The starting design was a 63-residue minibinder modelled against a DNA-binding domain-containing protein from Acinetobacter. It rested on the target through its first and third helices.

Target sequence: MNQIQKSFQHTQQQFCNWIRHPHSDLASVYDHERMQVYRDLVFNNISSFINLVYPITRRLLLECQWQALLQDFVANSKCRSPYSNEIALEFREYYSHQAHPMFSQYPWLAELLQFEWLELYLDTLVIDQPVCVEPYQWQLKQAVWVLVYQYPVYEWTLNTQPNDIQLAPGVIMVWRDEIDQIRLERLSPLFGLLIEHLVEHGGAMQDTLYDLIVSILGDQPDDLVDNQLNELKSLLLKFDLVSISASK

Starting design: MFEELKGLFGVPDDAQSHEILARAIEEAREEFAAEGRSPEQEIFDFKRLVMKKYLRGWAIANS

Predicted starting complex, target first:
């Protein structure tokens, strides 16, 4: 369970106290019809919120397909929280545990659901600056996410058409800048691996990054490896993502 | 607008939560105004912006 899941457990308790609306029992003679009205209200509320979170997914599916996913989720999920971002996570997680045929029909669908949820998550997250206690030469100054996709879902918009979708494997890094805008940068696979190392450890010694480049590319002239390090350094400094110690 | 979004976002019925939503609506209106955009003409995008501001404000208040 990550830090976000634990934070929302506390928020979940507060929201559970909120969701108990006294409902007028106007139609006790028609308990069947009353249950149907209640179920329709629940469906409409959940659906309206999910529509706000996954607009590109909805646009790329046929409307009947999107409604089928919503109906299945509302009918069959154990939705434990009415809170907006937890419902969106539960929607994505519900389908990550299903062998739903639509995911075979649209191989990009799981990646797009994950990415649209991630955008909401990153926009709403309270980000603390990472604190690295190791004496690394390269130290990350903030949280960065390295993501790998088979489809370039991070480039899709509400104007993307299904016929334009093509397999195009890519690596990106994602971060939130000083004005709280989500930023994306495409990476080479090499830089993805190097930045992932920095994320995992909070930083690195330059010799460690050098050895990683050699391990990935094989033996290379020193000046080619140094060029890769200098390009990585320029990229990360450009976006203010690292501090690098002048000694060594 | 407030009552509609209160229901949509599942906003708890307490003063702090109502203030967070009210501030989120106000900030979203200011951002749209600064960009020359009308909430009424782009209602979906406006509600999405309010959602993001509300959820972040909630996370800050409960961190």
């Amino acid at each position: 369970m990550n830090q976000i899941q634990k934070s929302f457990q506390h928020t979940q308790q507060q929201f559970c106290n909120w969701i108990r609306h006294p409902h007028s029992d106007l139609a006790s003679v028609y308990d069947h019809e009353r249950m149907q009205v209640y179920r329709d209200l629940v469906f409409n509320n959940i659906s309206s919120f999910i529509n706000l979170v996954y607009p590109i997914t909805r646009r790329l599916l046929l409307e009947c397909q999107w409604q089928a996913l919503l109906q299945d989720f509302v009918a069959n999920s154990k939705c434990r929280s009415p809170y907006s971002n937890e419902i969106a996570l539960e929607f994505r997680e519900y389908y990550s545990h299903q062998a739903h045929p639509m995911f075979s029909q649209y191989p990009w669908l799981a990646e797009l659901l994950q990415f649209e949820w991630l955008e909401l998550y990153l926009d709403t997250l309270v980000i603390d600056q990472p604190v690295c206690v190791e004496p690394y030469q390269w130290q990350l100054k903030q949280a960065v996410w390295v993501l790998v996709y088979q489809y370039p879902v991070y480039e899709w918009t509400l104007n993307t058409q299904p016929n334009d979708i093509q397999l195009a494997p890519g690596v990106i890094m994602v971060w939130r800048d000083e004005i709280d805008q989500i930023r994306l940068e495409r990476l080479s696979p090499l830089f993805g691996l190097l930045i992932e190392h920095l994320v995992e450890h909070g930083g690195a010694m330059q010799d460690t990054l050098y050895d990683l480049i050699v391990s990935i590319l094989g033996d290379q002239p020193d000046d080619l490896v140094d060029n890769q390090l200098n390009e990585l350094k320029s990229l990360l400094l450009k976006f203010d993502l690292v501090s690098i110690s002048a000694s060594k | 607008m407030f009552e509609e979004l209160k229901g949509l976002f599942g906003v708890p019925d307490d003063a702090q939560s109502h203030e967070i939503l009210a501030r989120a609506i106000e900030e979203a209106r200011e951002e749209f105004a600064a960009e020359g955009r009308s909430p009424e003409q782009e209602i979906f995008d406006f509600k999405r912006l309010v959602m993001k501001k509300y959820l972040r404000g909630w996370a800050i208040a409960n961190s």

The binder's Leu8, Phe44 and Met51 covered a hydrophobic patch formed by target Phe49, Leu52, Val53 and Pro55. Further along the third helix, binder Lys52 and Arg56 formed salt bridges with target Asp123 and Asp180, respectively. All structures and effects on binding described here were computed, not measured.

The first variant, Asn62Gln, changed a residue near the binder's end that had no lasting contact with the target. Its predicted affinity stayed about level with that of the parent sequence, the best design so far, and the change was not kept. Glutamine found no steady partner either, which probably explains the indifference.

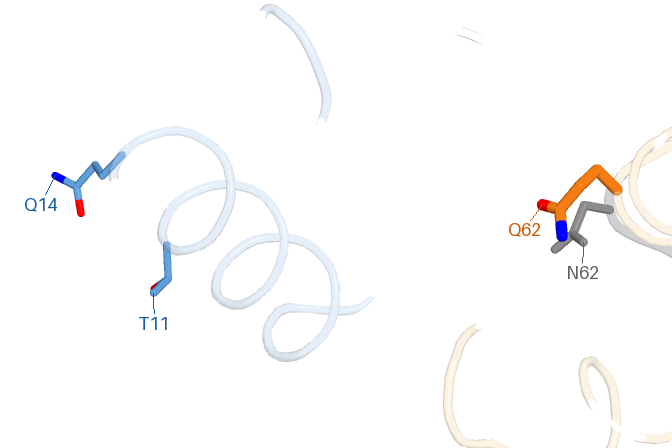
Asn62Gln with target Thr11 and Gln14, showing the old side chain in gray, the new one in orange and target residues in blue. Only one of the repeated predictions is pictured each time, with dashes for its possible hydrogen bonds; the text counts only contacts that most of the models share.

Gly10Phe + Met51Trp altered a loop glycine that grazed target Tyr83 and a third-helix methionine lying against target Phe49, Leu52 and Val53. The prediction was a large setback. No reliable pose emerged; tryptophan may have crowded the patch, though either change could be responsible.

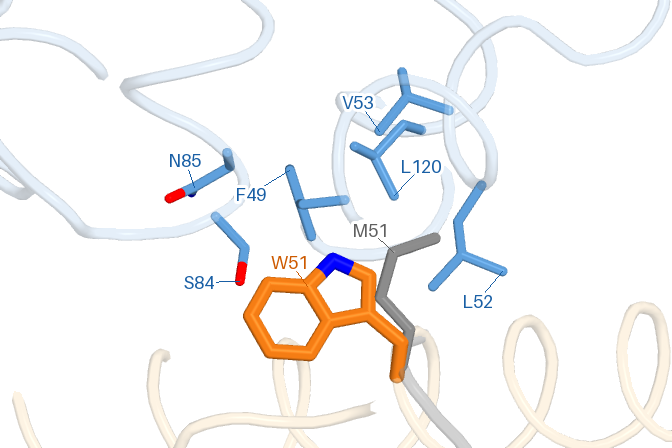
Met51Trp laid onto the parent's pose, with target Phe49, Leu52, Val53 and Leu120.

Phe9Ser replaced a first-helix residue whose backbone hydrogen-bonded to target Ser84. The change sharply weakened predicted affinity, and the binder could not be placed with confidence. Serine has the same backbone groups, so the ring may have been helping to hold them in position.

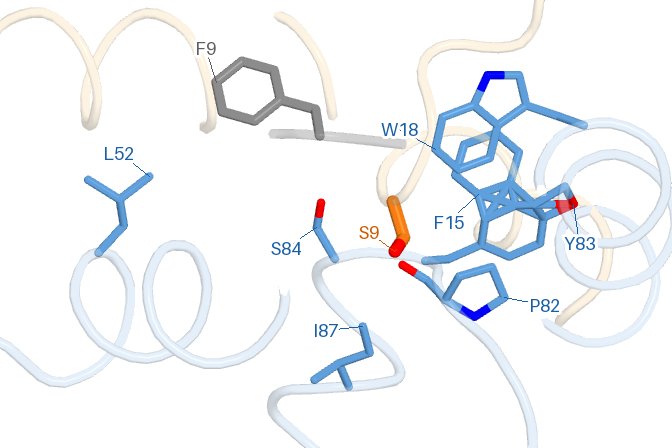
Phe9Ser laid onto the parent's pose, with target Leu52, Tyr83 and Ser84.

Leu55His + Trp58Phe changed the third helix, where the leucine touched target Asn85, Leu120 and Thr124 and the tryptophan had no steady partner. This variant's predicted affinity rose, and it became the parent sequence. His55 lay against target Phe49, Asn85 and Thr124 and hydrogen-bonded to Ser84. Phe58 brushed target Tyr83, and binder Arg56 now leaned on target Arg176. Histidine may suit this partly polar site by offering both a flat ring and a hydrogen bond, but neither change was tested alone.

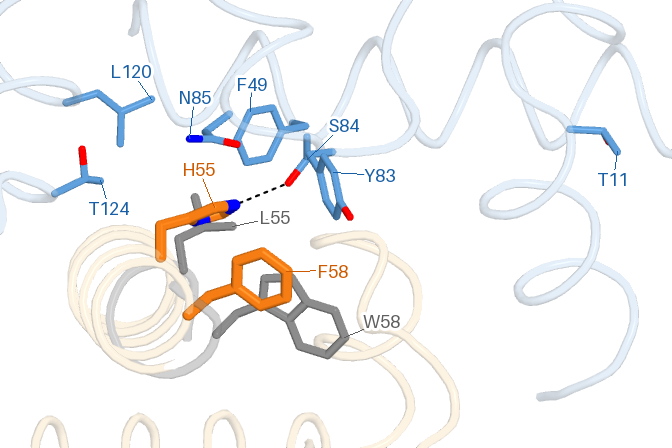
Leu55His + Trp58Phe with target Phe49, Tyr83, Ser84, Asn85 and Thr124.

Phe44Ser exchanged the third-helix ring resting on target Asn51, Leu52 and Pro55 for a small polar group. The computed result was a major setback, with no dependable pose. Serine probably could not cover the hydrophobic surface that the ring had buried.

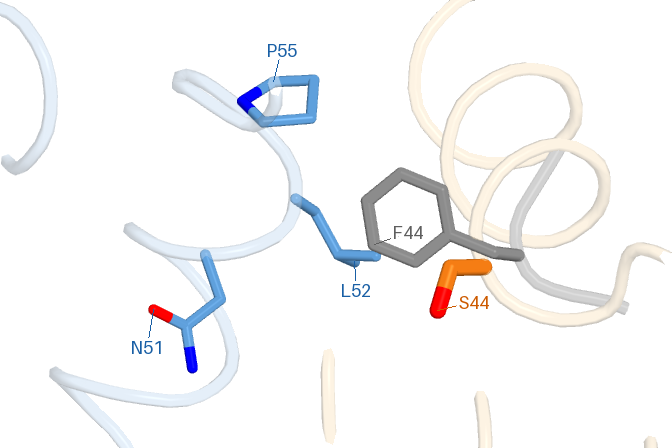
Phe44Ser with target Asn51, Leu52 and Pro55.

Ala59Ile changed a residue late in the third helix that lightly touched target Thr124 and Val126. It greatly weakened modelled affinity and left the binder's position uncertain. A branched, wholly hydrophobic side chain may fit poorly beside this stretch of target backbone.

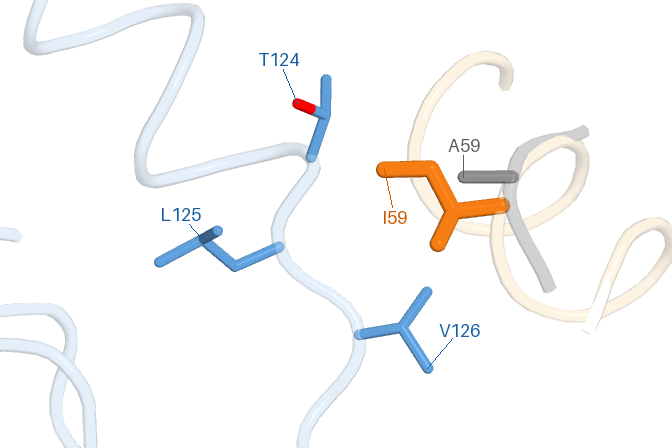
Ala59Ile laid onto the parent's pose, with target Thr124, Leu125 and Val126.

In Lys47Phe + Arg56Gln, both on the third helix, the old lysine skimmed target Leu52, while the arginine touched target Thr124 and Arg176 and formed a salt bridge with Asp180. Predicted affinity sank far below that of the parent sequence, and no convincing pose remained. Losing the salt bridge is a plausible cause, although the two effects could not be separated.

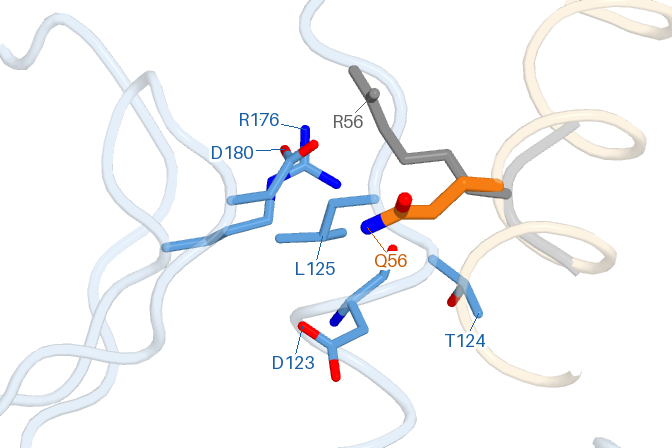
Arg56Gln laid onto the parent's pose, with target Asp123, Thr124, Arg176 and Asp180.

Val11Leu + Phe44Asn altered a loop valine that just reached target Gln9, along with the ring over target Asn51, Leu52 and Pro55. The pair was a severe predicted setback and gave no trustworthy complex. As with serine, a polar residue at binder position 44 probably sacrificed hydrophobic packing, though the loop change may have contributed.

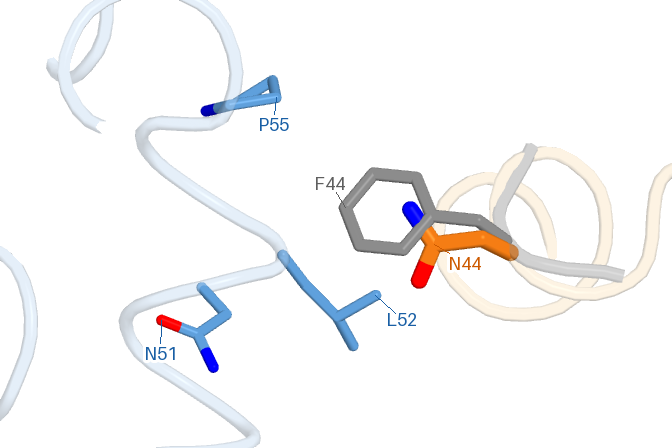
Phe44Asn laid onto the parent's pose, with target Asn51, Leu52 and Pro55.

Met51Leu replaced the methionine nestled among target Phe49, Leu52, Val53 and Leu120. It left predicted affinity about as it was and was not carried forward. The pose shifted, and the new leucine retained only target Phe49. Binder Phe9 and Arg48 gained packing against target Leu52, as did His55 against target Tyr121. Meanwhile, binder Leu8 lost target Leu52, Phe9 lost its bond to target Ser84, and binder Lys52 stopped packing against target Asp123. The gains and losses seem to have cancelled out.

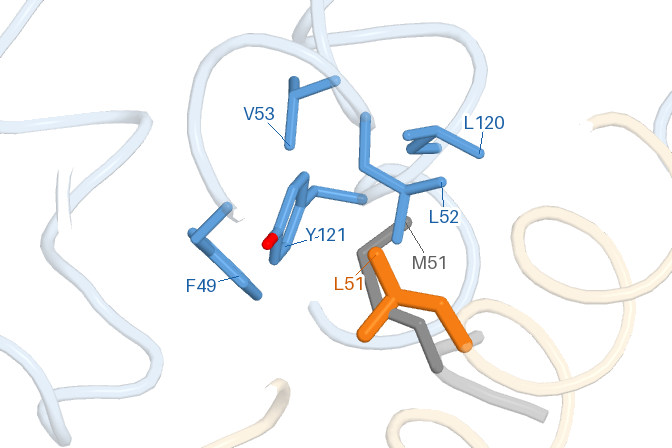
Met51Leu with target Phe49, Leu52, Val53, Leu120 and Tyr121.

Leu8Ile moved the branch point of a first-helix side chain that touched target Ser48, Phe49 and Leu52. Predicted affinity climbed far above that of the parent sequence, and the change was kept. Ile8 sat against target Ser48 and Phe49, while binder Arg56 no longer packed against target Arg176. Isoleucine's shape may fit this surface better, but the contacts do not explain so large a gain.

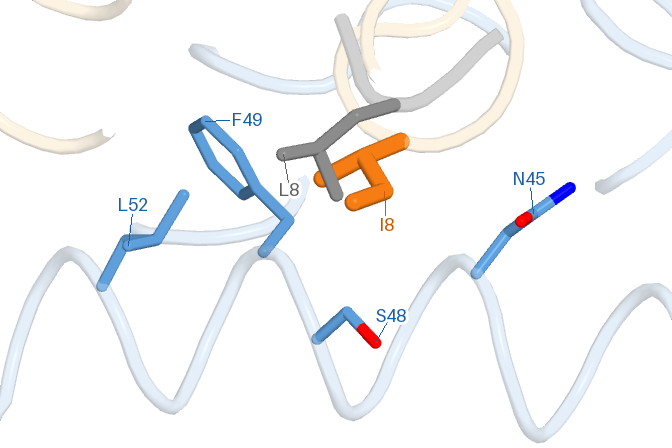
Leu8Ile with target Asn45, Ser48, Phe49 and Leu52.

Arg56Gln was then tried alone. In the parent sequence, this arginine formed salt bridges with target Asp123 and Asp180 and hydrogen-bonded to the Asp123 backbone, despite the nearby positive charge of target Arg176. The prediction was a large setback, without a reliable pose. Shorter and uncharged, glutamine probably could not replace arginine between the acidic residues.

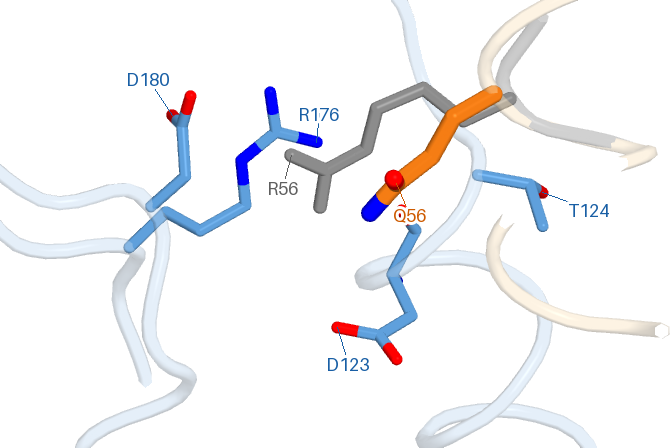
Arg56Gln laid onto the parent's pose, beside target Asp123, Thr124, Arg176 and Asp180.

Ile60Pro changed a residue near the end of the third helix that grazed target Val126. It weakened predicted affinity. Proline made no lasting target contact and, lacking a backbone amide hydrogen, may also have frayed the helix.

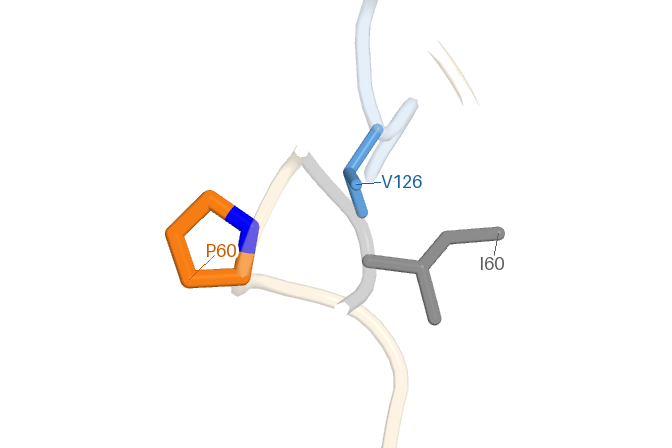
Ile60Pro with target Val126.

Phe9Tyr added a hydroxyl to a residue that now lay against target Phe49 and still bonded to target Ser84 through its backbone. The variant's expected affinity fell far below that of the parent sequence, and its placement was uncertain. Together with the serine result, this suggests that the site favors a nonpolar ring with little room at its tip.

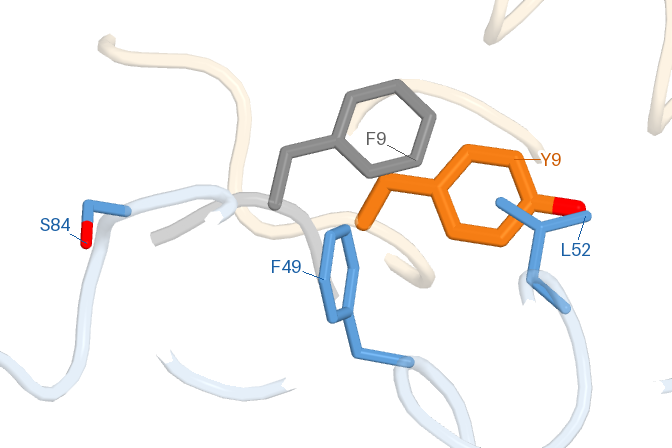
Phe9Tyr with target Phe49, Leu52 and Ser84.

Ala59Asn returned to the alanine that lightly touched target Thr124 and Val126. It was a predicted improvement and joined the parent sequence. Asn59 hydrogen-bonded to the backbone of target Thr124, and binder Pro12 settled against target Tyr83. Asparagine and isoleucine are broadly similar in size, so their opposite outcomes probably reflect shape and the amide's ability to pair with the target backbone.

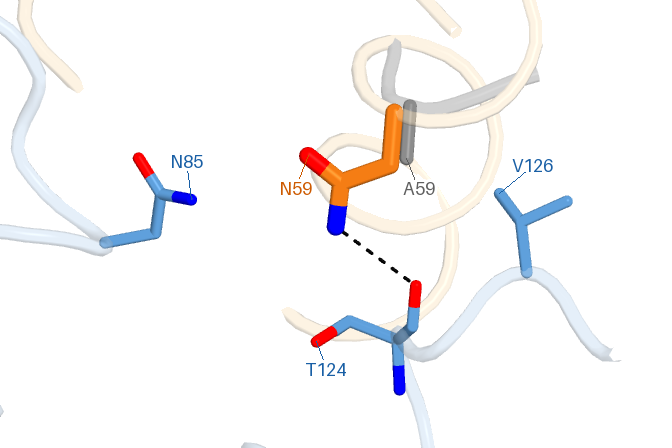
Ala59Asn with target Asn85, Thr124 and Val126.

Pro12Leu + Arg48Trp changed that loop proline on target Tyr83 and a third-helix arginine that bonded to the backbone of target Leu52 and rested on Pro55. Together they strongly weakened computed affinity, leaving no credible pose. A looser loop, a lost hydrogen bond or tryptophan's bulk could each be responsible.

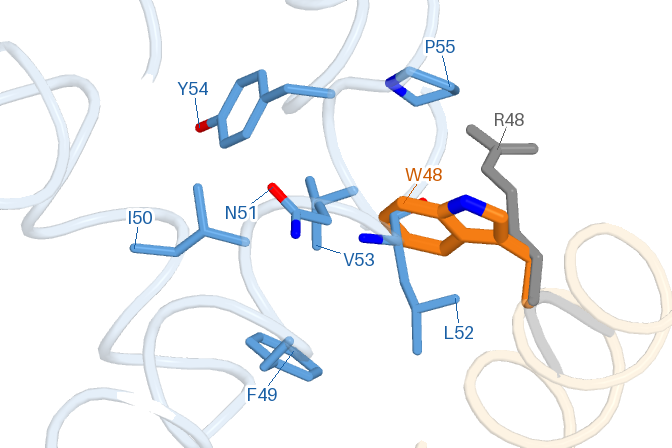
Arg48Trp laid onto the parent's pose, with target Leu52, Val53 and Pro55.

Arg48Met changed only that arginine, with its contacts to target Leu52 and Pro55. Predicted affinity dropped below that of the parent sequence. Methionine lay against target Leu52, but the backbone hydrogen bond and the Pro55 contact were gone. The new hydrophobic packing apparently did not make up for them.

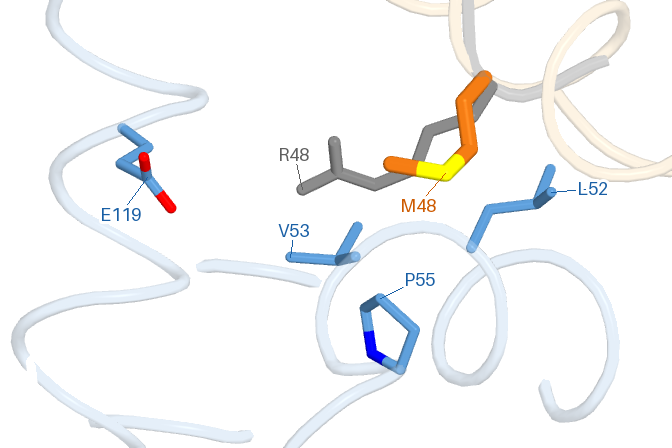
Arg48Met with target Leu52, Val53, Pro55 and Glu119.

Met51Gln put an amide of similar length in place of the methionine touching target Phe49, Leu52, Val53 and Leu120. The modelled outcome was a setback. Glutamine touched target Phe49 and Leu52 and hydrogen-bonded to the Phe49 backbone. However, binder Phe9 and His55 lost their bonds to target Ser84, and Pro12 lost its packing against target Tyr83. Burying a polar group here probably cost more than its new bond returned.

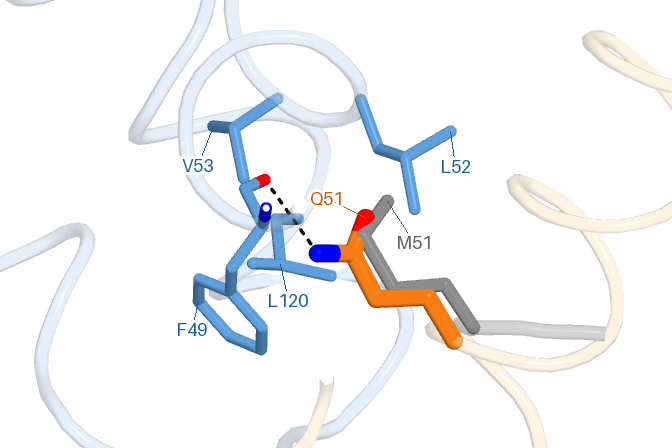
Met51Gln with target Phe49, Leu52, Val53 and Leu120.

Phe44Ile + Lys47Ile replaced the ring on target Asn51, Leu52 and Pro55 and the lysine now resting on target Leu52. The pair sharply weakened predicted affinity, and no dependable pose was found. Hydrophobicity alone may not substitute for a broad ring at binder position 44, though the lysine change could share the blame.

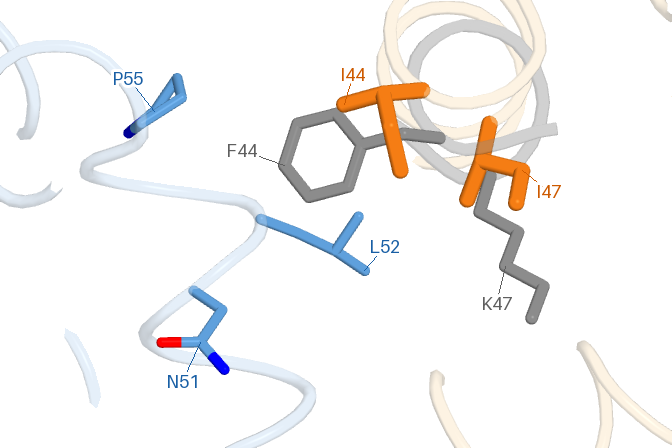
Phe44Ile + Lys47Ile with target Asn51, Leu52 and Pro55.

The best design overall carried Leu8Ile + Leu55His + Trp58Phe + Ala59Asn. Its predicted binding ranked far above that of the start, and its interface was modelled with confidence.

Final design: MFEELKGIFGVPDDAQSHEILARAIEEAREEFAAEGRSPEQEIFDFKRLVMKKYHRGFNIANS

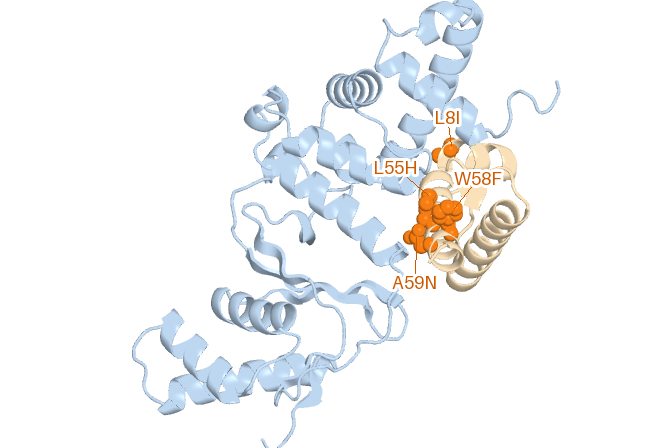
The whole final complex, with the target in pale blue, the binder in pale orange and the side chains that differ from the start as orange spheres.

Against this target, the predictions favor close-fitting nonpolar side chains over target Phe49, Leu52, Val53 and Pro55. On the binder, that means isoleucine at position 8, phenylalanine at 9 and 44, and methionine at 51, where leucine was also tolerated.

Around that patch, they favor specific polar partners from the binder: Arg48 for the backbone of target Leu52, Arg56 for target Asp123 and Asp180, and Asn59 for the backbone of target Thr124. Binder His55 and Phe58, favored as a pair, meet target Ser84 and Tyr83. The predictions argue against polar replacements at binder positions 9, 44 and 51, giving up the arginine at 48 or 56, isoleucine at 59, and proline at 60.